Researcher: The target is the host attachment protein from Ciceribacter, possibly just one domain of it: MSRIVIGRKAWVVVCDGGKALFLRNDGDADLVNLTVADHMGQHVEATRDLGVDQPGRAFSSAGTHRSAMGETDWHDQAETDFLKEIAEKVSELVEAHEIKALILVAPPRALGILRDALDGLPEGVIRAEVAKDMVKETVPEIEKHLASLE

The starting design is a 69-residue minibinder: SAEYILNRYKNELLSQAFILGDMDEEQYQKLKALLERIKAVEPSPELQPLKDFNIARAEELIRIYEENQ

Predicted starting complex, target first:
Amino acid sequence: MSRIVIGRKAWVVVCDGGKALFLRNDGDADLVNLTVADHMGQHVEATRDLGVDQPGRAFSSAGTHRSAMGETDWHDQAETDFLKEIAEKVSELVEAHEIKALILVAPPRALGILRDALDGLPEGVIRAEVAKDMVKETVPEIEKHLASLE
Amino acid sequence: SAEYILNRYKNELLSQAFILGDMDEEQYQKLKALLERIKAVEPSPELQPLKDFNIARAEELIRIYEENQ
Repeated sequence: MSRIVIGRKAWVVVCDGGKALFLRNDGDADLVNLTVADHMGQHVEATRDLGVDQPGRAFSSAGTHRSAMGETDWHDQAETDFLKEIAEKVSELVEAHEIKALILVAPPRALGILRDALDGLPEGVIRAEVAKDMVKETVPEIEKHLASLE
Repeated sequence: SAEYILNRYKNELLSQAFILGDMDEEQYQKLKALLERIKAVEPSPELQPLKDFNIARAEELIRIYEENQ
């Protein structure tokens, strides 16, 4: 695909090894309007005060495996564990028919882990994969960035 | 419309709250710029509470960031 098409009600999951933002296009392919449907990662107390928008699920780095692994191995394992939790949530949303079309946006290593963990999804659900870390971009920047990719 | 734009800003604020603990100087400057854009919206009286809510929210996020520097 030379351009990414974000259809009506398509989901965009923007993540890295520590945070995930679940966006849904409440606009259409011509006027994209990504809204936050959920998030995972560090605690964000302030999101509760934004009304009926979905409160995030707090997820600290829970991969404390204190075996003979070194500090770098613990960090990589914690990131891998988090990415598998993201994949589990995606799979649940697909099984619930909440996600019918999905675009994955994550750094290359995270995408590899997500791809492997999501291998069992129905064909055609994952519409595009973008190997970029966009977790800290604003929603309008994510929209613009995805619109500019080929 | 003012309603569309204020709701987009509300949504952007939600995503900014999500990264608050890892926010860097660049993201902080974007948050301050967003506050100014919210202030510039001139909504109908019935939408004024949404504008006021967005301002209060942006100011709270800014305050939390600044207190943690």

All structures and outcomes here are a prediction model's computed view, not laboratory measurements.

The first variant changes the binder's Ser15 to Phe. What happens?

Modeller: Ser15, in helix 1, only grazes the target's Leu21, Val36 and Val139. The variant scores far below the start, and the model cannot place it with confidence. The ring may be hard to accommodate in this sequence. The starting design stays.

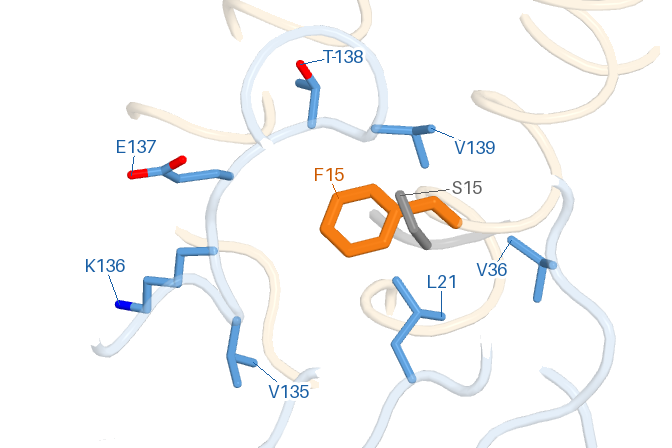
Ser15 to Phe near target Leu21, Val36 and Val139, with the old side chain gray, the new one orange and target residues blue. These views use one predicted model apiece and draw its polar contacts as dashes; the text goes by what most predictions agree on, which may be fewer bonds.

Researcher: What about Leu14 to Lys with Ile19 to Val?

Modeller: Both sit in helix 1, where Leu14 rests on the target's Val36 and Ile19 on its Lys136. Predicted binding is improved, and both mutations carry forward. Lys14 still meets Val36, as lysine's long hydrocarbon stem allows, while the smaller Val19 just brushes the target's Lys19 and Val135. These contacts don't explain the gain, and neither mutation can be credited alone.

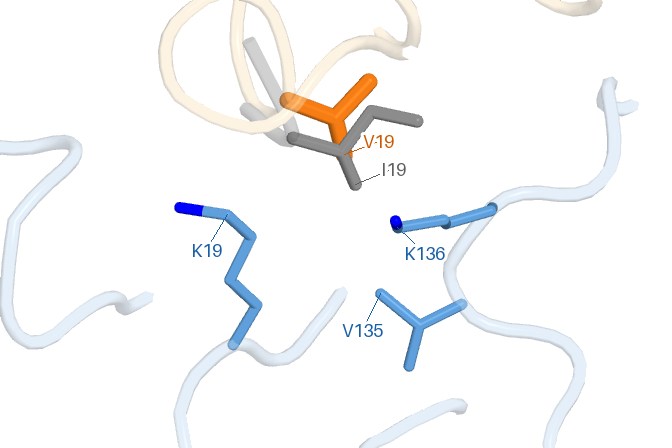
Ile19 to Val beside target Lys19, Val135 and Lys136.

Researcher: And Lys14 to Ile with Gln27 to Leu?

Modeller: Lys14 lies against the target's Val36. Gln27, in helix 2, leans on the target's Lys136 and hydrogen-bonds to its backbone. This variant is far inferior by the score and is dropped. Both new side chains keep the packing, but the hydrogen bond goes and the binder shifts. Its Phe18 leaves target Leu21, and its Asp22 loses a backbone hydrogen bond to Lys136. Either mutation could be responsible.

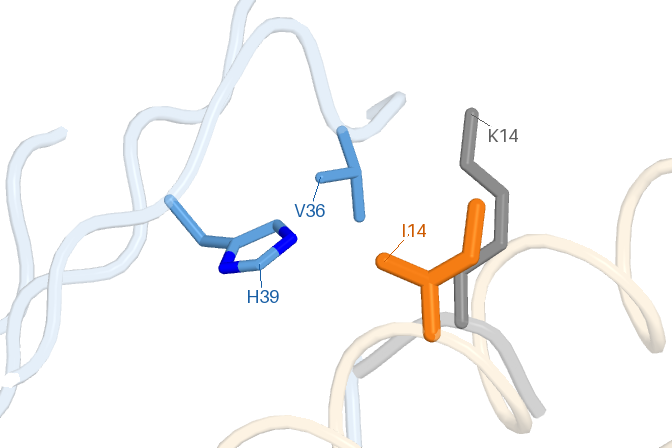
Lys14 to Ile near target Val36 and His39.

Researcher: Suppose we combine Ser15 to Phe, Gln16 to Phe and Ala56 to Glu.

Modeller: Ser15 now sits against the target's Leu21, Gln16 skims its Glu137 and Thr138, and Ala56 in helix 3 has no consistent partner. The combination is predicted to stabilize the complex and becomes the best design so far. Phe15 covers the target's Lys136, Glu137 and Thr138, Phe16 lies on Thr138, and Glu56 makes no lasting contact. The rings plausibly bury more of this loop, though the binder's Glu12 and Asp22 each lose a contact there. Since Phe15 alone fared badly in the starting design, its effect seems to depend on the surrounding sequence.

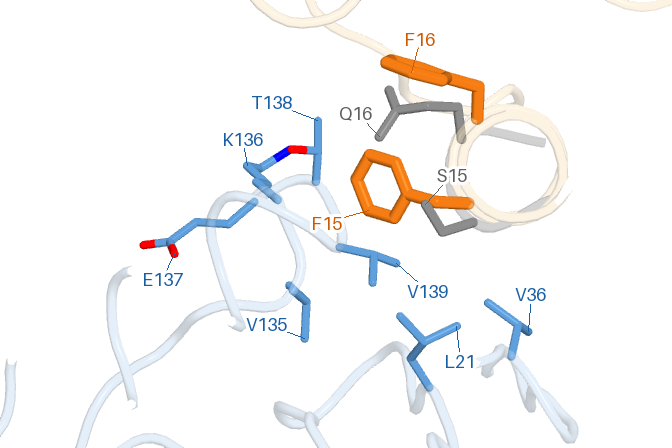
Ser15 to Phe and Gln16 to Phe along target Lys136, Glu137 and Thr138.

Researcher: Arg8, in helix 1, hydrogen-bonds to the target's Asn33 and forms a salt bridge with its Glu143. What does Arg8 to Gln do?

Modeller: It makes the binder far less likely to bind, by the model, so Arg8 stays. No reliable binding position emerges. Glutamine is shorter and neutral, so losing the charge pairing with Glu143 is a likely cause.

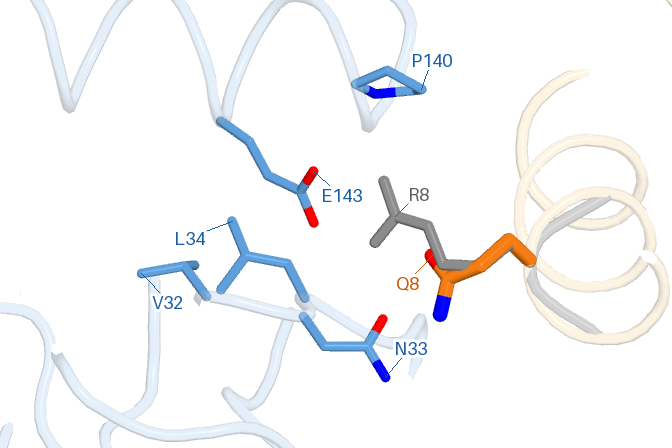
Arg8 to Gln, overlaid on the earlier design's pose, near target Asn33 and Glu143.

Researcher: How about Asn11 to Ser?

Modeller: Asn11, in helix 1, hydrogen-bonds to the backbone of the target's Leu34 and Val36 and rests on Thr35. Predicted binding is sharply reduced, and the mutation is discarded. The model finds no convincing placement. Asparagine's amide can both donate and accept hydrogen bonds along a strand edge, and serine's short hydroxyl probably cannot span the same two sites.

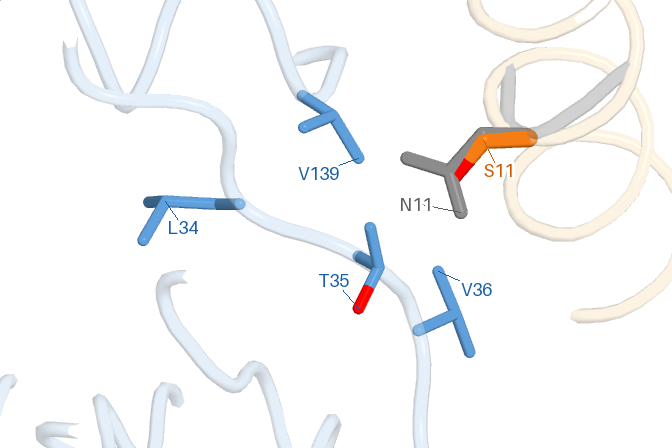
Asn11 to Ser, overlaid on the earlier design's pose, beside target Leu34, Thr35 and Val36.

Researcher: And Gln27 to Leu by itself?

Modeller: Here Gln27 hydrogen-bonds to the backbone of the target's Lys136. The variant scores far above the best design so far and replaces it. Leu27 packs against Lys136, whose hydrocarbon stem suits a nonpolar neighbour. Elsewhere, the binder's Lys14 gains a salt bridge to target Asp53, its Asp22 recovers the backbone bond to Lys136, and its Arg57 settles on target Leu50. The whole binder seems to seat better. That casts suspicion on Ile14 in the earlier pairing, although the background has also changed.

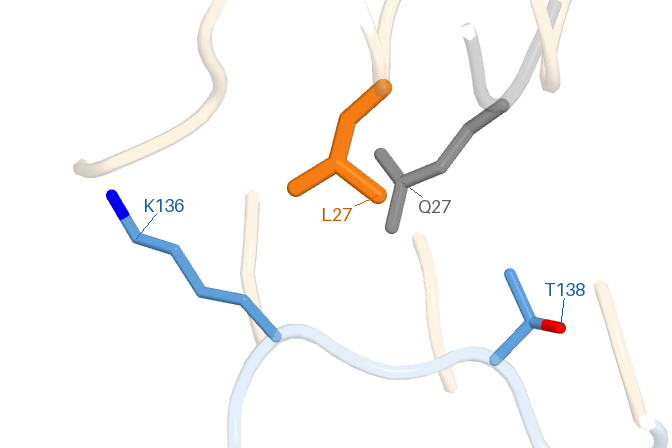
Gln27 to Leu near target Lys136 and Thr138.

Researcher: What comes of Ala17 to Phe with Phe18 to Tyr?

Modeller: In helix 1, Ala17 hardly reaches the target's Thr47. Phe18 nestles among the target's Lys19, Ala20, Leu21 and His39, with a backbone hydrogen bond to Lys19. The pair is predicted to destabilize the complex greatly and isn't kept. Phe17 finds no stable partner, Tyr18 touches only Val36 and His39, and the salt bridge to Asp53 is lost. The added hydroxyl may fit that pocket poorly, but Phe17 could share the blame.

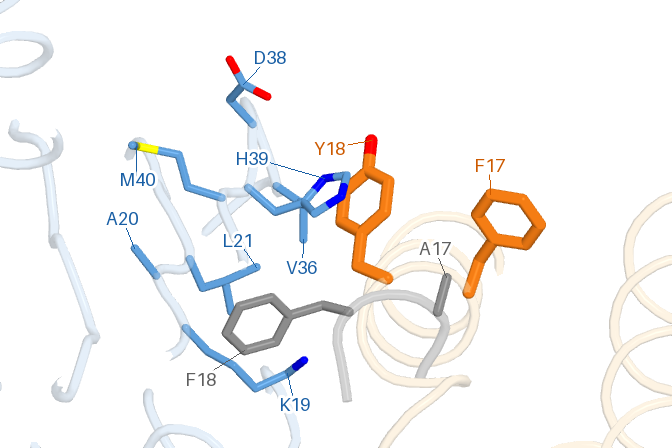
Phe18 to Tyr and Ala17 to Phe, with target Lys19, Ala20, Leu21, Val36 and His39.

Researcher: What if we change Asp22 to Glu and Leu27 to Lys?

Modeller: Asp22, in the loop after helix 1, packs and forms a salt bridge with the target's Lys19, and makes that backbone bond to Lys136. Leu27 rests on Lys136. The variant scores far lower, so both stay as they were. Glu22 keeps the salt bridge but loses the backbone bond. Lys27 trades packing for a hydrogen bond to the Lys136 backbone, and the binder's Phe15 slips off Lys136. A longer acid may displace the loop, or the neighbouring lysines may repel.

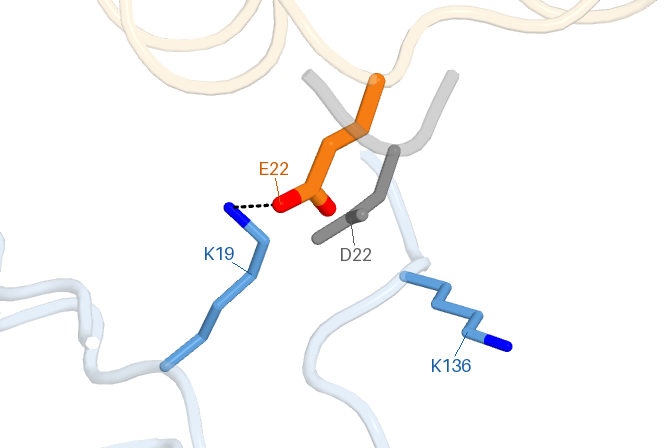
Asp22 to Glu beside target Lys19 and Lys136.

Researcher: How does Arg8 to Gln fare now that Leu27 is present?

Modeller: Arg8 still engages the target's Asn33 and Glu143. Predicted binding is reduced, though less severely than before, and Arg8 is retained. Gln8 keeps the hydrogen bond to Asn33 but has no salt bridge, and the binder's Arg57 and Leu61 lift off target Leu50. This again suggests that the charge matters.

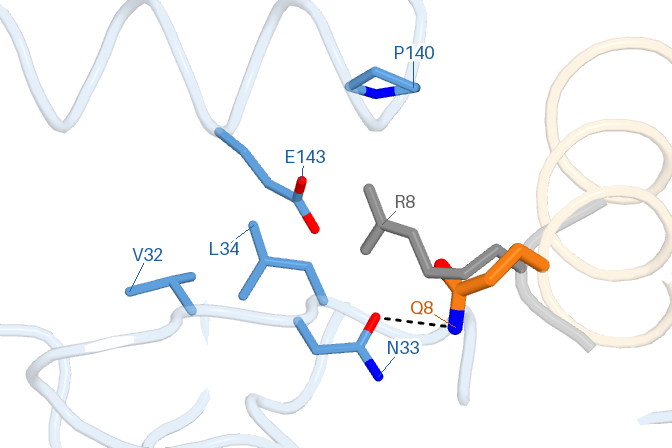
Arg8 to Gln near target Asn33 and Glu143.

Researcher: Take Asn11 to Met, Asp24 to Glu and Lys30 to Arg together.

Modeller: Asn11 holds the backbone of the target's Leu34 and Val36. Asp24, in the loop, grazes target Lys136, and Lys30 in helix 2 pairs with target Glu141. By the model, this variant is much less likely to bind, and it is set aside. Its placement is uncertain. Two mutations preserve charge, whereas methionine cannot replace the amide's hydrogen bonds, so Met11 is the main suspect, though it isn't isolated.

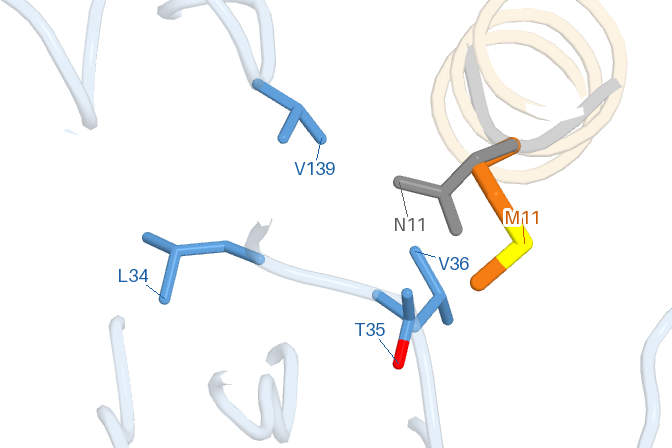
Asn11 to Met, overlaid on the earlier design's pose, beside target Leu34, Thr35 and Val36.

Researcher: What about Lys14 to Leu, Asp24 to Asn and Leu27 to Phe?

Modeller: Lys14 now stretches across the target's Val36, Gly51 and Asp53, forming a salt bridge with Asp53. Asp24 brushes target Lys136, and Leu27 packs against it. The result is far inferior by the score, and nothing carries forward. Leu14 reaches only Val36, Asn24 has no regular contact, and Phe27 stays on Lys136. The binder's Phe15 and Phe18 both lose some packing. The missing salt bridge and the bulkier Phe27 may each contribute.

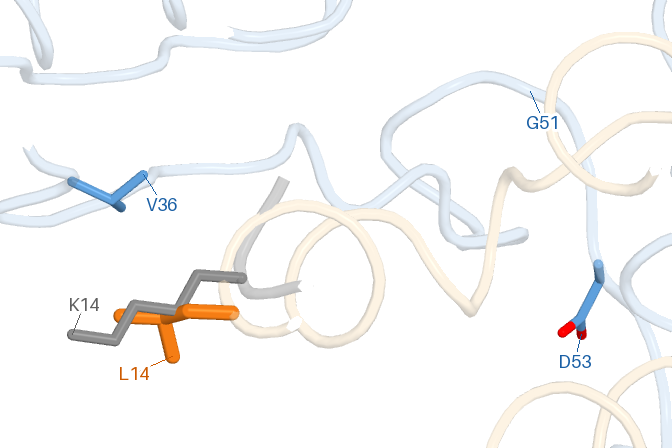
Lys14 to Leu with target Val36, Gly51 and Asp53.

Researcher: And Asn11 to Gln, Lys14 to Ile and Ala17 to Ile?

Modeller: Asn11 bonds to the target's Leu34 and Val36, Lys14 spans Val36 to Asp53, and Ala17 skims Thr47. Predicted binding is greatly reduced, so the best design so far stands. Gln11 keeps Thr35 and the Val36 hydrogen bond but misses Leu34, and Ile14 touches only Val36. Ile17 does gain packing on the target's Thr47 and Val52, but this apparently cannot offset the lost polar contacts.

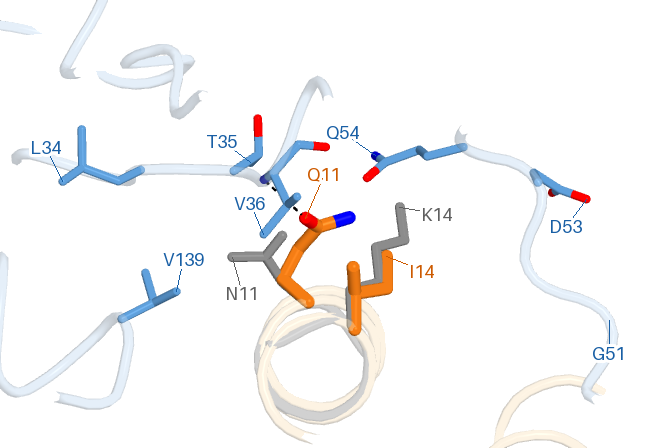
Asn11 to Gln and Lys14 to Ile, with target Leu34, Thr35, Val36 and Asp53.

Researcher: How do Lys14 to Ile, Leu27 to Asp and Arg57 to Lys do?

Modeller: Lys14 pairs with the target's Asp53, and Leu27 lies on its Lys136. Arg57, in helix 3, rests on target Leu50 and hydrogen-bonds to its backbone. The variant scores far below the best design so far and is dropped. The model gives no trustworthy arrangement to inspect. Three contact sites change at once, so the cause cannot be assigned.

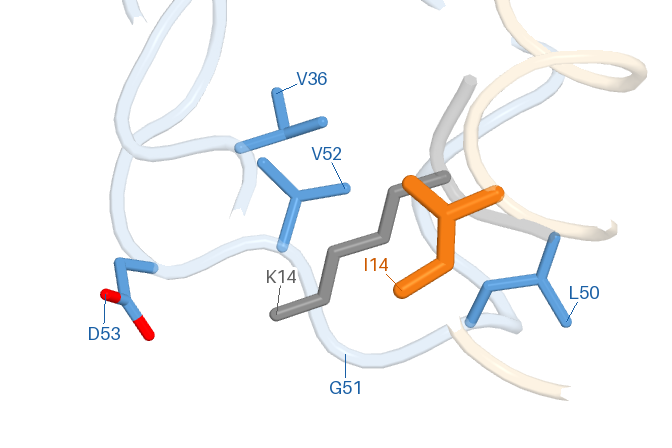
Lys14 to Ile near target Val36, Gly51 and Asp53.

Researcher: Consider Arg8 to Gln, Ala17 to Leu and Lys30 to Glu.

Modeller: Arg8 and Lys30 form salt bridges with the target's Glu143 and Glu141 respectively, while Ala17 is in slight contact with Thr47. These mutations are predicted to destabilize the complex severely, and none is kept. The binder cannot be positioned reliably. Removing one positive charge and reversing another probably suits this acidic helix poorly, though Leu17 may also play a part.

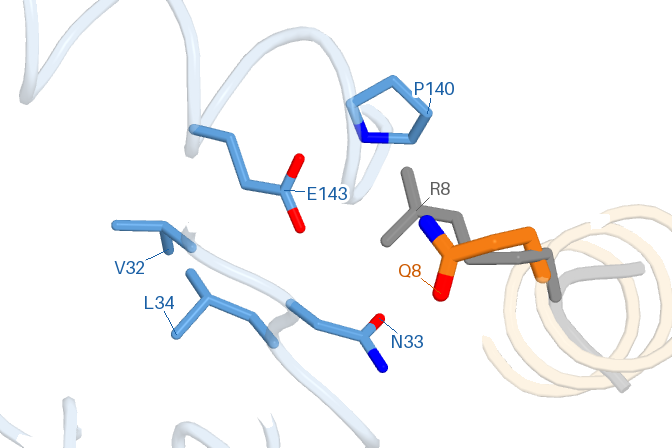
Arg8 to Gln with target Asn33, Pro140 and Glu143.

Researcher: Phe16 lies on the target's Thr138. What does Phe16 to Ser do?

Modeller: The variant is far less likely to bind, by the model, so Phe16 remains. Ser16 makes no persistent contact. The binder's Lys14 also loses its salt bridge, and its Glu60 and Leu61 leave target Leu50. The ring seems to steady the binder well beyond its own contact.

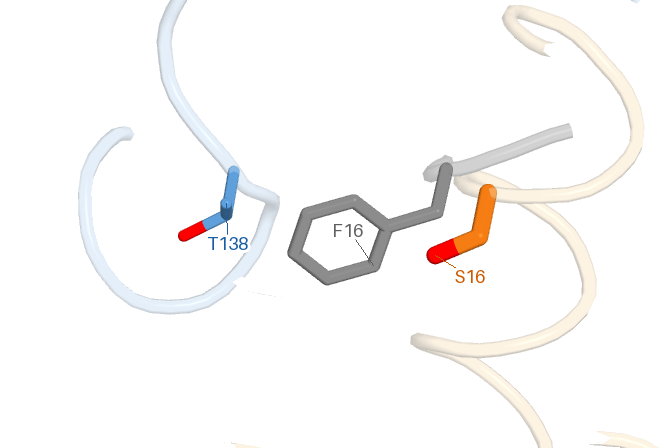
Phe16 to Ser beside target Thr138.

Researcher: And Phe15 to Trp?

Modeller: Phe15 covers the target's Lys136, Glu137 and Thr138. The variant scores far lower and isn't adopted. Trp15 keeps those contacts, adds the target's Leu21 and Val139, and hydrogen-bonds to the Glu137 backbone. Yet the binder's Lys14 loses its salt bridge, Leu27 leaves Lys136, and Arg57 leaves Leu50. The larger ring may wedge the partners apart, gaining local contacts at the expense of distant ones.

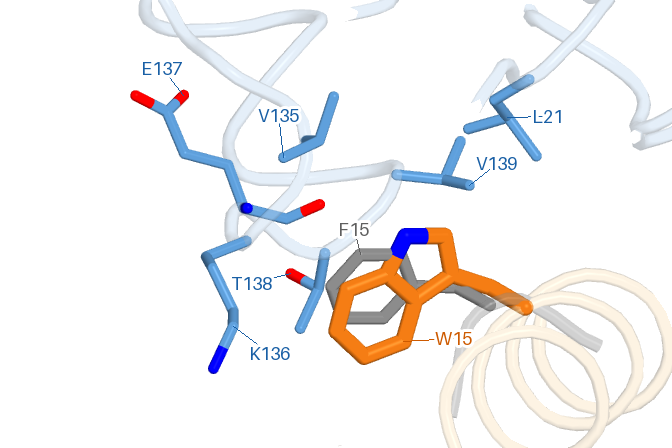
Phe15 to Trp among target Leu21, Lys136, Glu137, Thr138 and Val139.

Researcher: Which design is best overall?

Modeller: The one carrying Leu14 to Lys, Ser15 to Phe, Gln16 to Phe, Ile19 to Val, Gln27 to Leu and Ala56 to Glu. It scores far above the start, and its interface is predicted with confidence: SAEYILNRYKNELKFFAFVLGDMDEELYQKLKALLERIKAVEPSPELQPLKDFNIERAEELIRIYEENQ

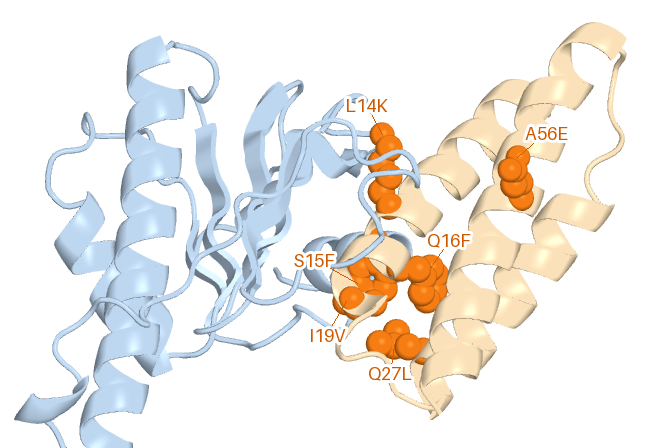
The final complex, with the target pale blue, the binder pale orange and side chains that differ from the start as orange spheres.

Researcher: What does this target want from a binder?

Modeller: The predictions favor a binder whose first helix combines precise polar contacts with aromatic packing. Arg8 supplies a positive charge for the target's Glu143, and Asn11 an amide of the right length for the Leu34 and Val36 backbone. Phe15 and Phe16 together, with Leu27 from helix 2, cover the target's loop from Lys136 to Thr138.

With less certainty, because these positions never change alone, they favor Lys14 toward the target's Asp53, Phe18 against its Leu21 and His39, Asp22 at its Lys19, and Lys30 at its Glu141. The binder's Arg57, Glu60 and Leu61 complete the interface on target Leu50.

They weigh against removing those charges, replacing Asn11, shrinking Phe16 to serine or enlarging Phe15 to tryptophan. Extra contacts at one position are best avoided when they cost the rest of the binder its fit.